Substitutions in a minibinder against the transcriptional regulator IlvY

The starting design was a 93-residue minibinder whose five-stranded sheet lay across helices of IlvY, a bacterial DNA-binding transcriptional regulator. All structures here were computed, so every effect on binding is a prediction and none was measured.

Target sequence: MDLRDLKTFLHLAESRHFGRSARAMHVSPSTLSRQIQRLEEDLGQPLFVRDNRTVTLTEAGEELRVFAQQTLLQYQQLRHTIDQQGRRSLVNYISSAR

Starting binder sequence: MVKEKLKEFLRENYPDASISEDGNSLYAAVGKNRVLLFLDSDEIMIILKADNNYRTIDFNKGKPSPKSERISIEGREEYLEKLKEVVREVLSQ

This is the structural model for those sequences.
């Protein structure tokens, strides 16, 4: 399970539409379905109710949705912080090399 | 195009904002408020944090289903203004 899996899952959980989410993730609907199935196998629980008519989250799916929201945002905050540190380090390096 | 115009909007209206990018994603922070926009396609998803409350918006949820694959880039101006409204709502808290 990685951050791309969380993004893919979260998009499907919010859109409730395989076709729209597959398009957003630039994959086929069958590829999206396989990605979700692999995530369910990894977690050991279904994330969506087994119903051909609806795209509805299970209890485990709701827990993962909350986790995905927080994790994806916190990851971007981390990247921003590291980028600021990298810019400071580059400025210090350039100043000392000159 | 949408990402670059959103960056311009943020710089003009939130000069103290922390702004960063990751591929086609745009992150912005003002005080304790955060927004992360996934701009990979017309199926835009936004994760918001206002105070300690997290929300996710499927930007296209309130619009009719796409009738055609021929939605042009020119139609993005309407989406851009709605994206600005969502961002403003969060970052002006």
């Amino acid at each position: 399970m990685d951050l791309r899996d969380l993004k893919t899952f979260l998009h499907l959980a919010e859109s409730r539409h395989f076709g729209r989410s597959a398009r957003a993730m630039h994959v086929s609907p069958s590829t999206l379905s396989r990605q979700i199935q692999r995530l369910e196998e990894d977690l050991g629980q279904p994330l969506f109710v087994r119903d051909n008519r609806t795209v509805t989250l299970t209890e485990a799916g709701e827990e993962l949705r909350v986790f995905a929201q927080q994790t994806l945002l916190q990851y971007q905050q981390l990247r921003h912080t590291i980028d600021q540190q990298g810019r400071r380090s580059l400025v210090n390096y350039i100043s000392s090399a000159r | 195009m949408v990402k670059e115009k959103l960056k311009e909007f943020l710089r003009e209206n939130y000069p103290d904002a922390s702004i960063s990018e990751d591929g086609n994603s745009l992150y912005a922070a003002v005080g304790k408020n955060r927004v992360l926009l996934f701009l990979d396609s017309d199926e835009i998803m936004i994760i918001l944090k206002a105070d300690n409350n997290y929300r996710t918006i499927d930007f296209n949820k309130g619009k009719p289903s796409p009738k055609s694959e021929r939605i042009s880039i020119e139609g993005r101006e309407e989406y851009l203004e709605k994206l600005k409204e969502v961002v403003r709502e969060v970052l002006s808290q």

At the center, binder L36, M45, I47 and Y54 covered a hydrophobic patch formed by target L10, L72 and L73. On one flank, binder Y27 rested against target L73, Q76, Q77 and H80, and binder D22 paired with target R79. On the other, binder D40, E43 and D58 formed salt bridges with a basic region containing target K7, R20 and R23. Each variant was made from the running best and compared with it, beginning with this design.

The variant D40→S/Y54→F/K61→Y was predicted to bind much more weakly. Binder D40 and K61 had formed salt bridges with target K7 and E14, respectively, and Y54 had lain against target Q69, Q70 and L73. The variant could not be placed reliably on the target. Losing the charge pairs plausibly cost more than losing a hydroxyl, but the substitutions came together.

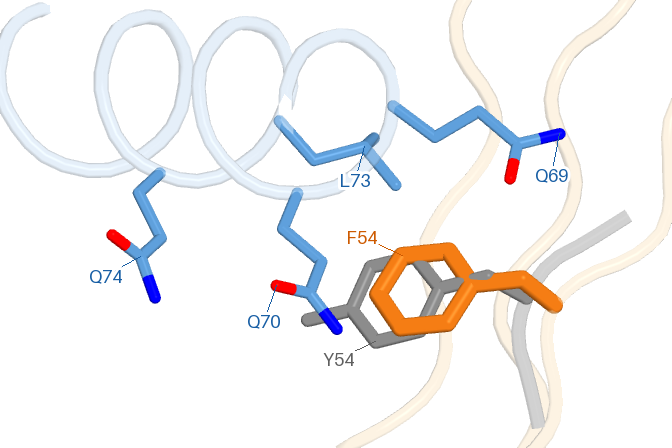
Binder Y54→F beside target Q69, Q70 and L73, with the old side chain in gray, the new one in orange and target residues in blue. Throughout, dashed lines are the polar contacts of just the one model drawn; the description keeps to bonds found in a majority of the models.

For Y27→D/I47→M, the predicted effect was strongly negative. No dependable binding arrangement emerged, leaving only the old contacts to reason from. Aspartate probably could not replace the broad ring that had spanned target L73 to H80, while flexible methionine may have fitted the central leucines differently from isoleucine. The starting design remained the running best.

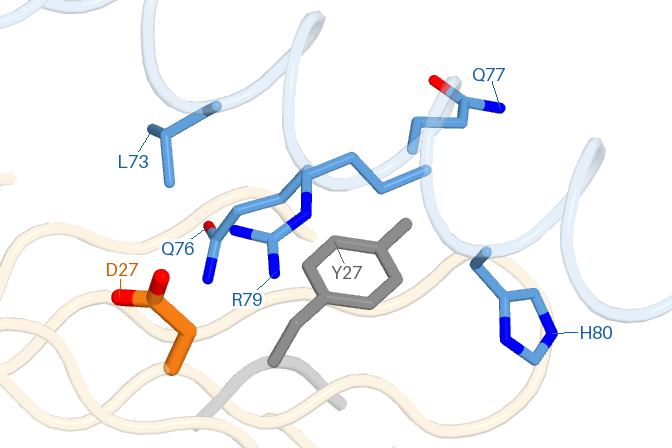
Binder Y27→D near target L73, Q76, Q77 and H80.

Y27→W/E69→N was expected to enhance affinity, and it became the running best. On the second strand, tryptophan kept contact with target Q76, Q77 and H80, though not L73. Binder S18 also lost its hydrogen bond to target H80, and binder R34 came off target L73. Since binder loop position 69 had no lasting contact before or after, the larger ring was the likelier source of the gain, perhaps by covering the glutamines and histidine more fully.

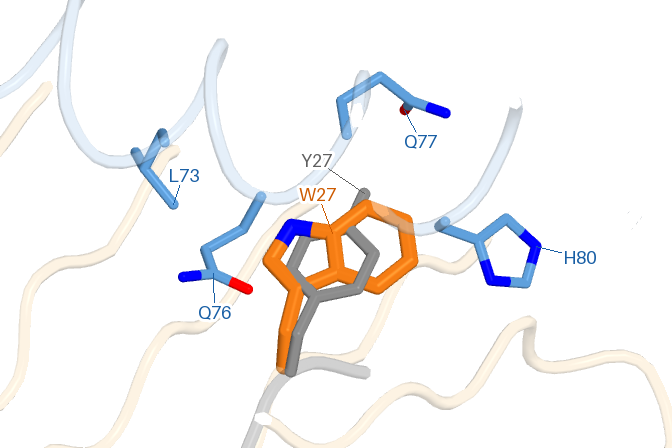
Binder Y27→W with target L73, Q76, Q77 and H80.

With D22→H/I47→G, the binder was predicted to bind far more weakly, and its position on the target became uncertain. Histidine removed the negative charge that had paired with target R79. Glycine removed the side chain that had covered target L10, L72 and L73, and it also tends to destabilize strands. Either change could have been responsible.

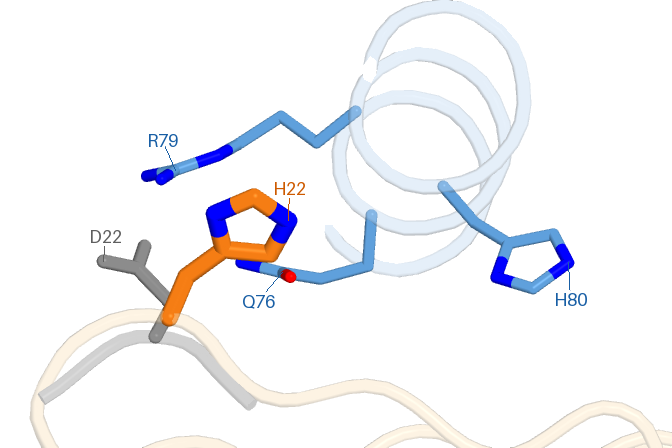
Binder D22→H, laid onto the earlier design's pose, near target Q76, R79 and H80.

The substitutions L48→M/Y54→R/R55→L were expected to reduce affinity sharply. Binder L48 and R55 had only grazed the target, whereas Y54 had sat firmly on target Q69, Q70 and L73. Exchanging that ring for a flexible, charged chain was a plausible cause, although there was no reliable model of the new complex to check this against.

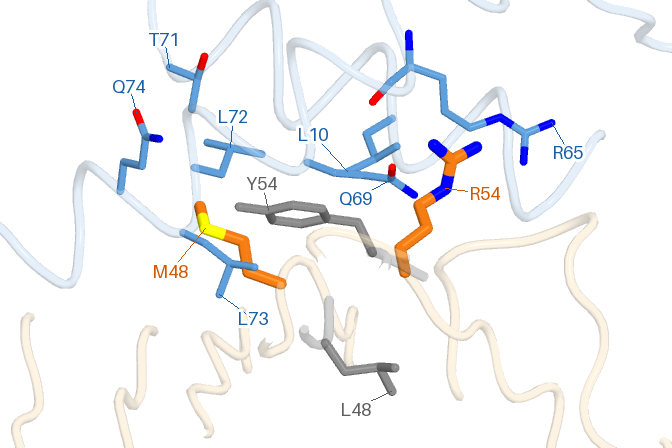
Binder Y54→R/L48→M, laid onto the earlier design's pose, near target R65, Q69, L72 and L73.

A29→K/R34→Q/I47→V was predicted to bind more tightly, and all three substitutions were carried forward. Binder K29 took over the hydrogen bond to target Q77 previously made by R34, while Q34 settled against target L73. The smaller V47 kept target Q69 and L73 but no longer reached L10 or L72. Elsewhere, binder I19 gained a backbone hydrogen bond to target H80, and D22 lost its hydrogen bond to target Q76. The rearranged polar contacts may have helped, as may valine's preference for strands, but no single substitution could be credited.

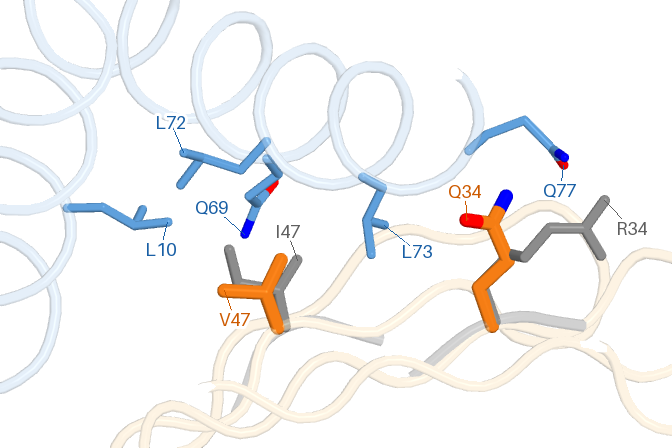
Binder I47→V/R34→Q with target L10, Q69, L72, L73 and Q77.

The predicted effect of S18→E/L36→Q/R55→N was large and negative. Binder L36, on the third strand, had contacted target L72, L73 and Q76, and glutamine retained only Q76. Binder E18 added a hydrogen bond to target H80, and position 55 stayed marginal. The likeliest problem was therefore a polar amide where a hydrocarbon side chain had covered the target's leucines.

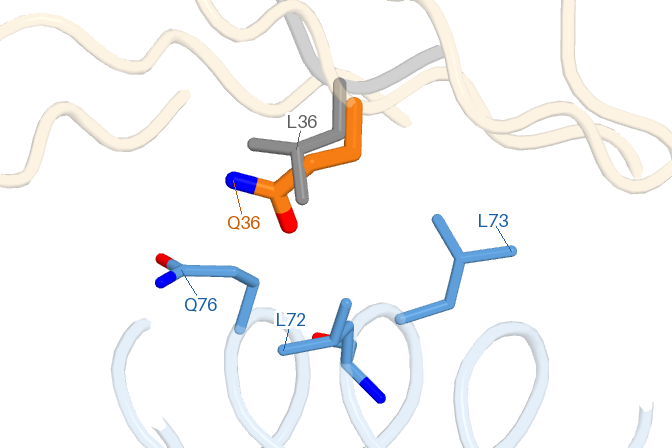
Binder L36→Q facing target L72, L73 and Q76.

L48→S/D58→L had a positive predicted effect and became the running best. On the fifth strand, binder D58 had formed a salt bridge with target R20, whereas leucine lay against target H11, E14 and S15. Binder E43 still paired with target R20 and gained a hydrogen bond to H11, while losing R23 and A24. Binder position 48 remained at the fringe. This suggested that added packing outweighed the lost salt bridges, which often contribute little when exposed to water.

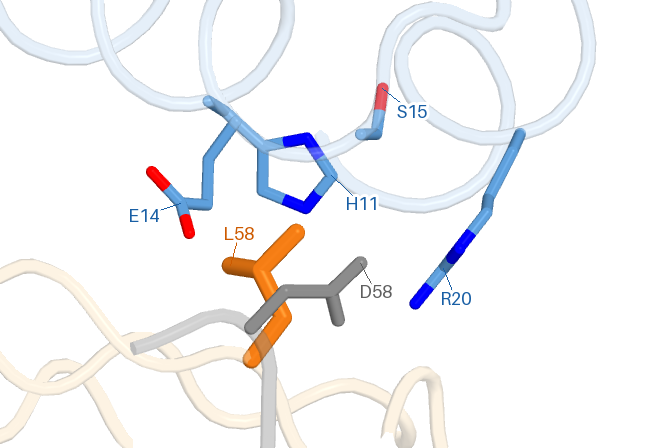
Binder D58→L among target H11, E14, S15 and R20.

S18→E/T56→S was expected to leave affinity about the same and was not kept. Glutamate hydrogen-bonded to target H80 just as serine did in the running best. Binder S56 preserved threonine's contacts with target L10, E14 and Q69 and added a hydrogen bond to E14, without evident benefit. The tolerance of E18 here strengthened the earlier suspicion of L36→Q.

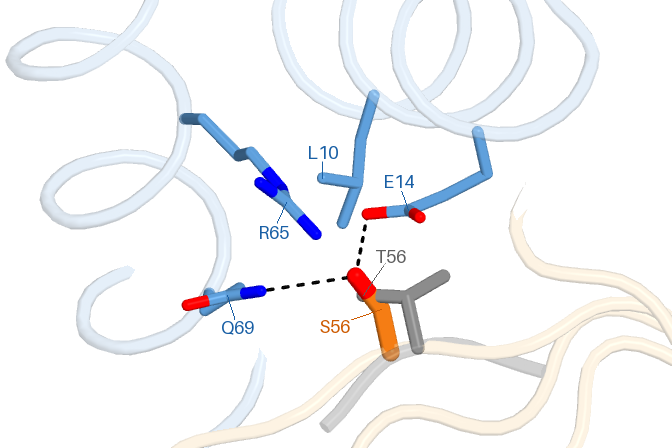
Binder T56→S near target L10, E14 and Q69.

For S18→L/I19→Y, the predicted effect was neutral. On the first strand, leucine still touched target H80 but could not hydrogen-bond through its side chain. Binder Y19 made a backbone hydrogen bond to that histidine, and binder S20 gained one to target Q76. This edge of the sheet seemed able to trade contacts at little cost.

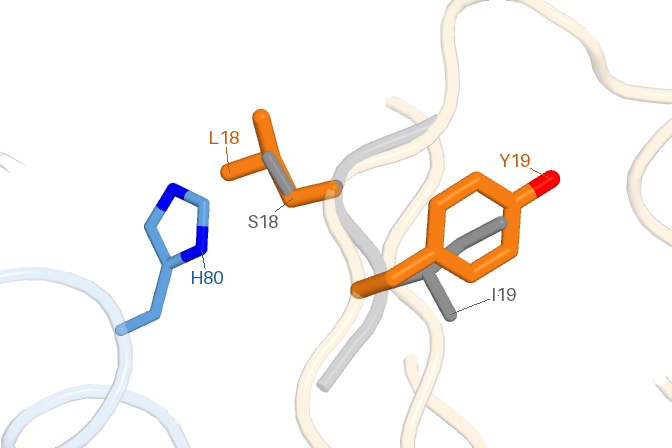
Binder S18→L/I19→Y beside target H80.

The variant S25→Y/P64→A was predicted to bind about as tightly as the running best, which stayed in place. Binder S25 had only brushed target Q76, while tyrosine reached target K7, lying against it and forming a hydrogen bond. Binder loop position 64 stayed out of the interface. The contacts did not explain why the new interaction brought no gain.

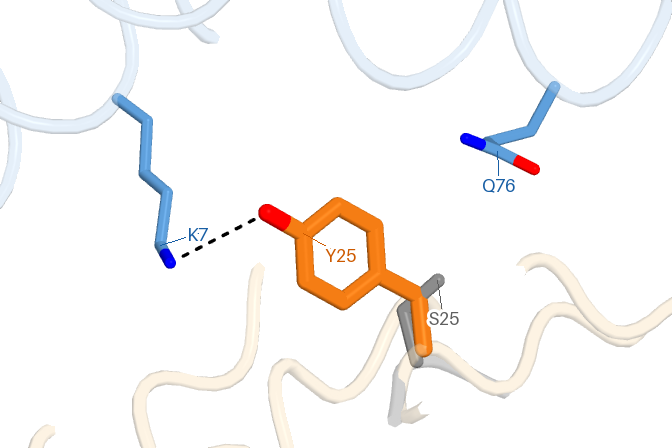
Binder S25→Y with target K7 and Q76.

F38→M/K49→D was expected to reduce affinity greatly. Binder F38 had bridged target K7 and L72, and methionine kept only K7. The disturbance spread, as binder M45 lost target L10 and H11 and V47 lost target Q69, although binder I44 and I46 now met target L10. The rigid ring may have held the central packing in register. Binder position 49 had hardly any contact to lose, but its charge reversal could also have mattered.

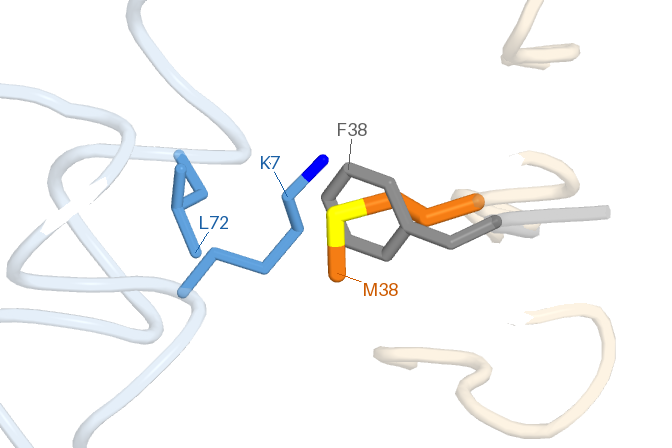
Binder F38→M next to target K7 and L72.

T56→S/L91→F left predicted affinity essentially unchanged. Serine again added a hydrogen bond to target E14 while keeping the one to Q69, and position 91, in the binder's second helix, made no sustained contact with either side chain. Threonine's methyl group appeared dispensable, but the variant was not adopted.

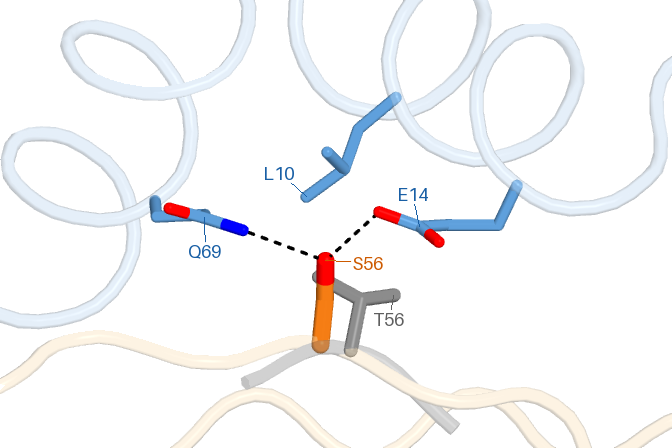
Binder T56→S facing target L10, E14 and Q69.

With W27→N/L58→R, the design was predicted to bind more weakly. Asparagine touched target Q76 but gave up the ring's contacts with Q77 and H80, and binder K29 lost its hydrogen bond to target Q77. Arginine preserved leucine's contacts with target H11, E14 and S15 but brought a positive charge close to target R20. Both reduced coverage and charge repulsion were reasonable explanations.

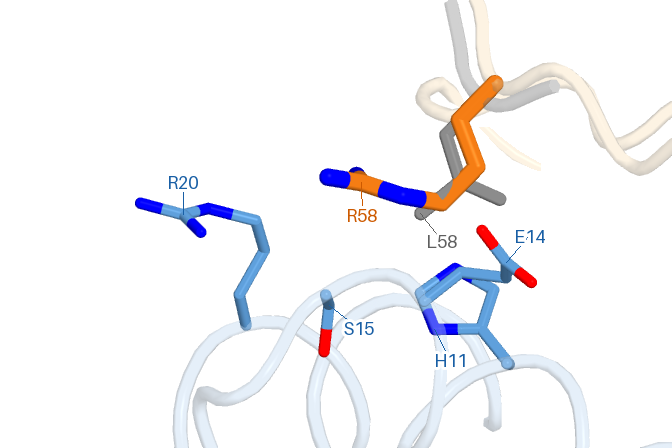
Binder L58→R near target H11, E14, S15 and R20.

The substitutions T56→S/N60→F/R70→Q had no appreciable predicted effect and were set aside. Binder F60 leaned on target R20, which asparagine had scarcely reached. Binder Q70, at a previously unengaged position, hydrogen-bonded to target R20 and the backbone of E14 and S15, while binder S56 kept the bond to target Q69. Positions 60 and 70 both lay in loops, so the cost of ordering them may have offset their new contacts.

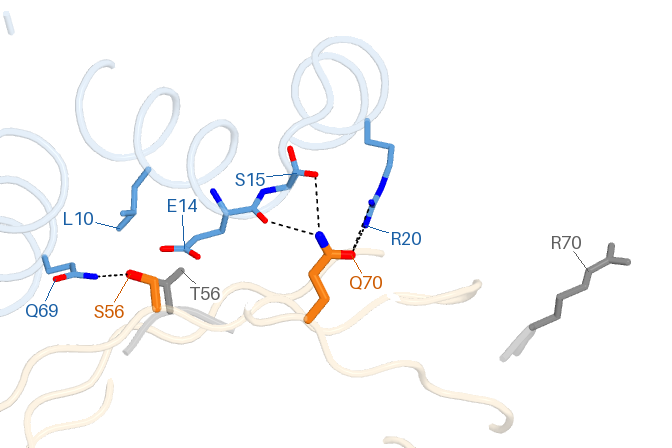
Binder T56→S/R70→Q with target E14, S15, R20 and Q69.

I19→V/Y54→F was expected neither to enhance nor to reduce affinity. Phenylalanine covered target Q69, Q70 and L73 as tyrosine had, and binder position 19 stayed in glancing contact with target H80. The ring thus seemed to matter more than its hydroxyl, which pointed toward D40→S or K61→Y as the trouble in the first variant.

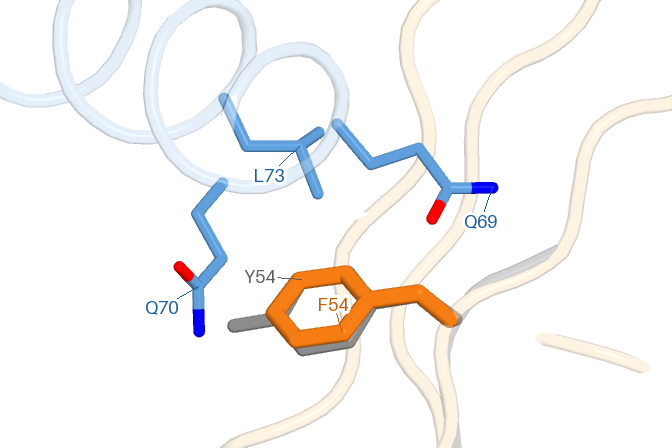
Binder Y54→F against target Q69, Q70 and L73.

For S25→N/L36→A/V47→Y, the predicted effect was strongly negative. Alanine lost leucine's contact with target L72 and merely skimmed L73 and Q76. Tyrosine reached target L72 and L73 but abandoned Q69. Binder N25 came only lightly against target K7, and binder D40 lost its salt bridge to that lysine. Shrinking one central side chain while enlarging another probably spoiled the fit of the sheet on the helices.

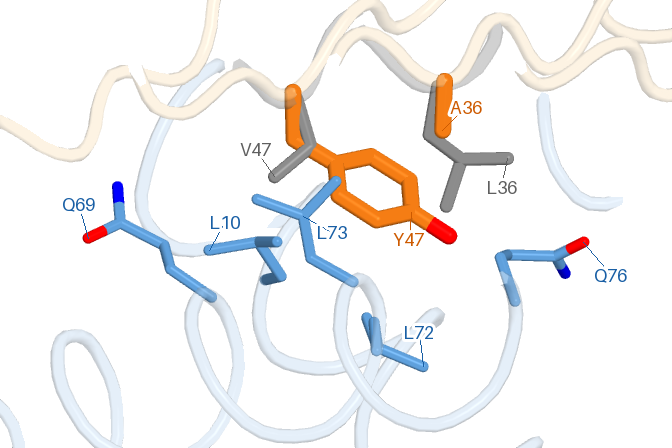
Binder V47→Y/L36→A over target L10, Q69, L72, L73 and Q76.

N24→D/T56→S was predicted to bind much as the running best did and was not retained. Binder loop position 24 had no stable target partner in either form. As in the other T56→S variants, hydrogen bonds appeared from binder S20 to target H80 and from binder D22 to target Q76. Such bonds may add little because they replace bonds to water.

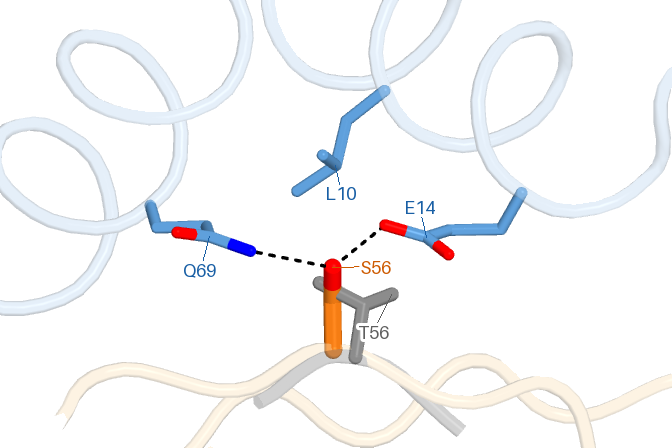
Binder T56→S beside target L10, E14 and Q69.

S18→F/D22→Y/S41→I was expected to reduce affinity. The new rings still touched target H80 and R79, respectively, but the hydrogen bond to the histidine and the salt bridge to the arginine were gone. Binder I41 kept target A24 and added M25. Because S18→L had been tolerated without that hydrogen bond, the lost salt bridge was the leading explanation, though added bulk at binder positions 18 or 41 could not be excluded.

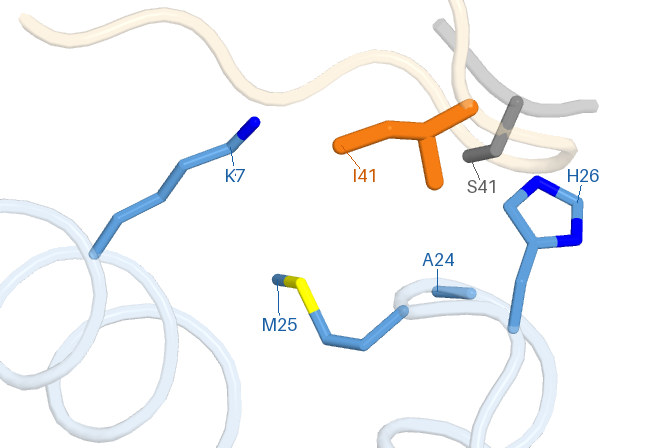
Binder S41→I near target K7, A24, M25 and H26.

The best design overall was the one reached with L48→S/D58→L. Relative to the start it carried Y27→W/A29→K/R34→Q/I47→V/L48→S/D58→L/E69→N, and it was predicted to bind far more tightly, with a confidently modeled interface.

Final binder sequence: MVKEKLKEFLRENYPDASISEDGNSLWAKVGKNQVLLFLDSDEIMIVSKADNNYRTILFNKGKPSPKSNRISIEGREEYLEKLKEVVREVLSQ

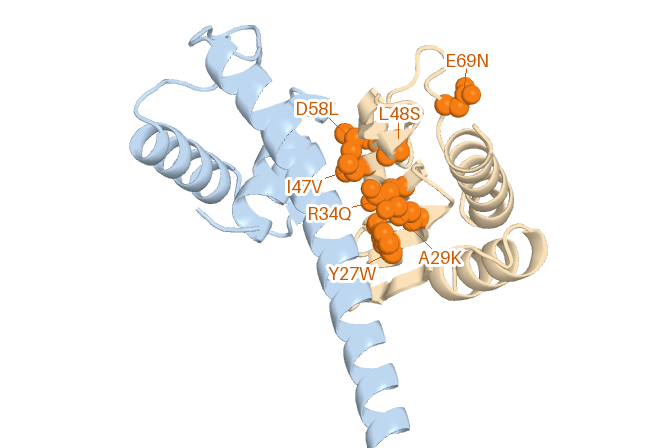
The whole final complex, with the target in pale blue, the binder in pale orange and side chains that differ from the start as orange spheres.

The predictions favored a sheet that covered target L10, L72 and L73 with well-fitted hydrophobic side chains: binder L36, F38 and M45, a compact branched residue at 47, and tyrosine or phenylalanine at 54. Beside this center, they favored a large aromatic at binder position 27 against target Q76, Q77 and H80, a hydrogen bond donor such as binder K29 for target Q77, a small hydroxyl side chain at binder position 56, and leucine at 58 against target H11, E14 and S15. At the rim, the best design kept acidic binder D22, D40 and E43 opposite target R79, K7 and R20.

Because substitutions came in groups, the features to avoid were inferences. Weaker predicted binding accompanied polar or very small residues in the center, a bulky ring at binder position 47, loss of the ring at 27, 38 or 54, removal of the acid at 22 or 40, and positive charge near target R20. Extra peripheral hydrogen bonds and loop contacts generally made little difference, so the predictions favored securing the central fit and its flanking charge pairs first.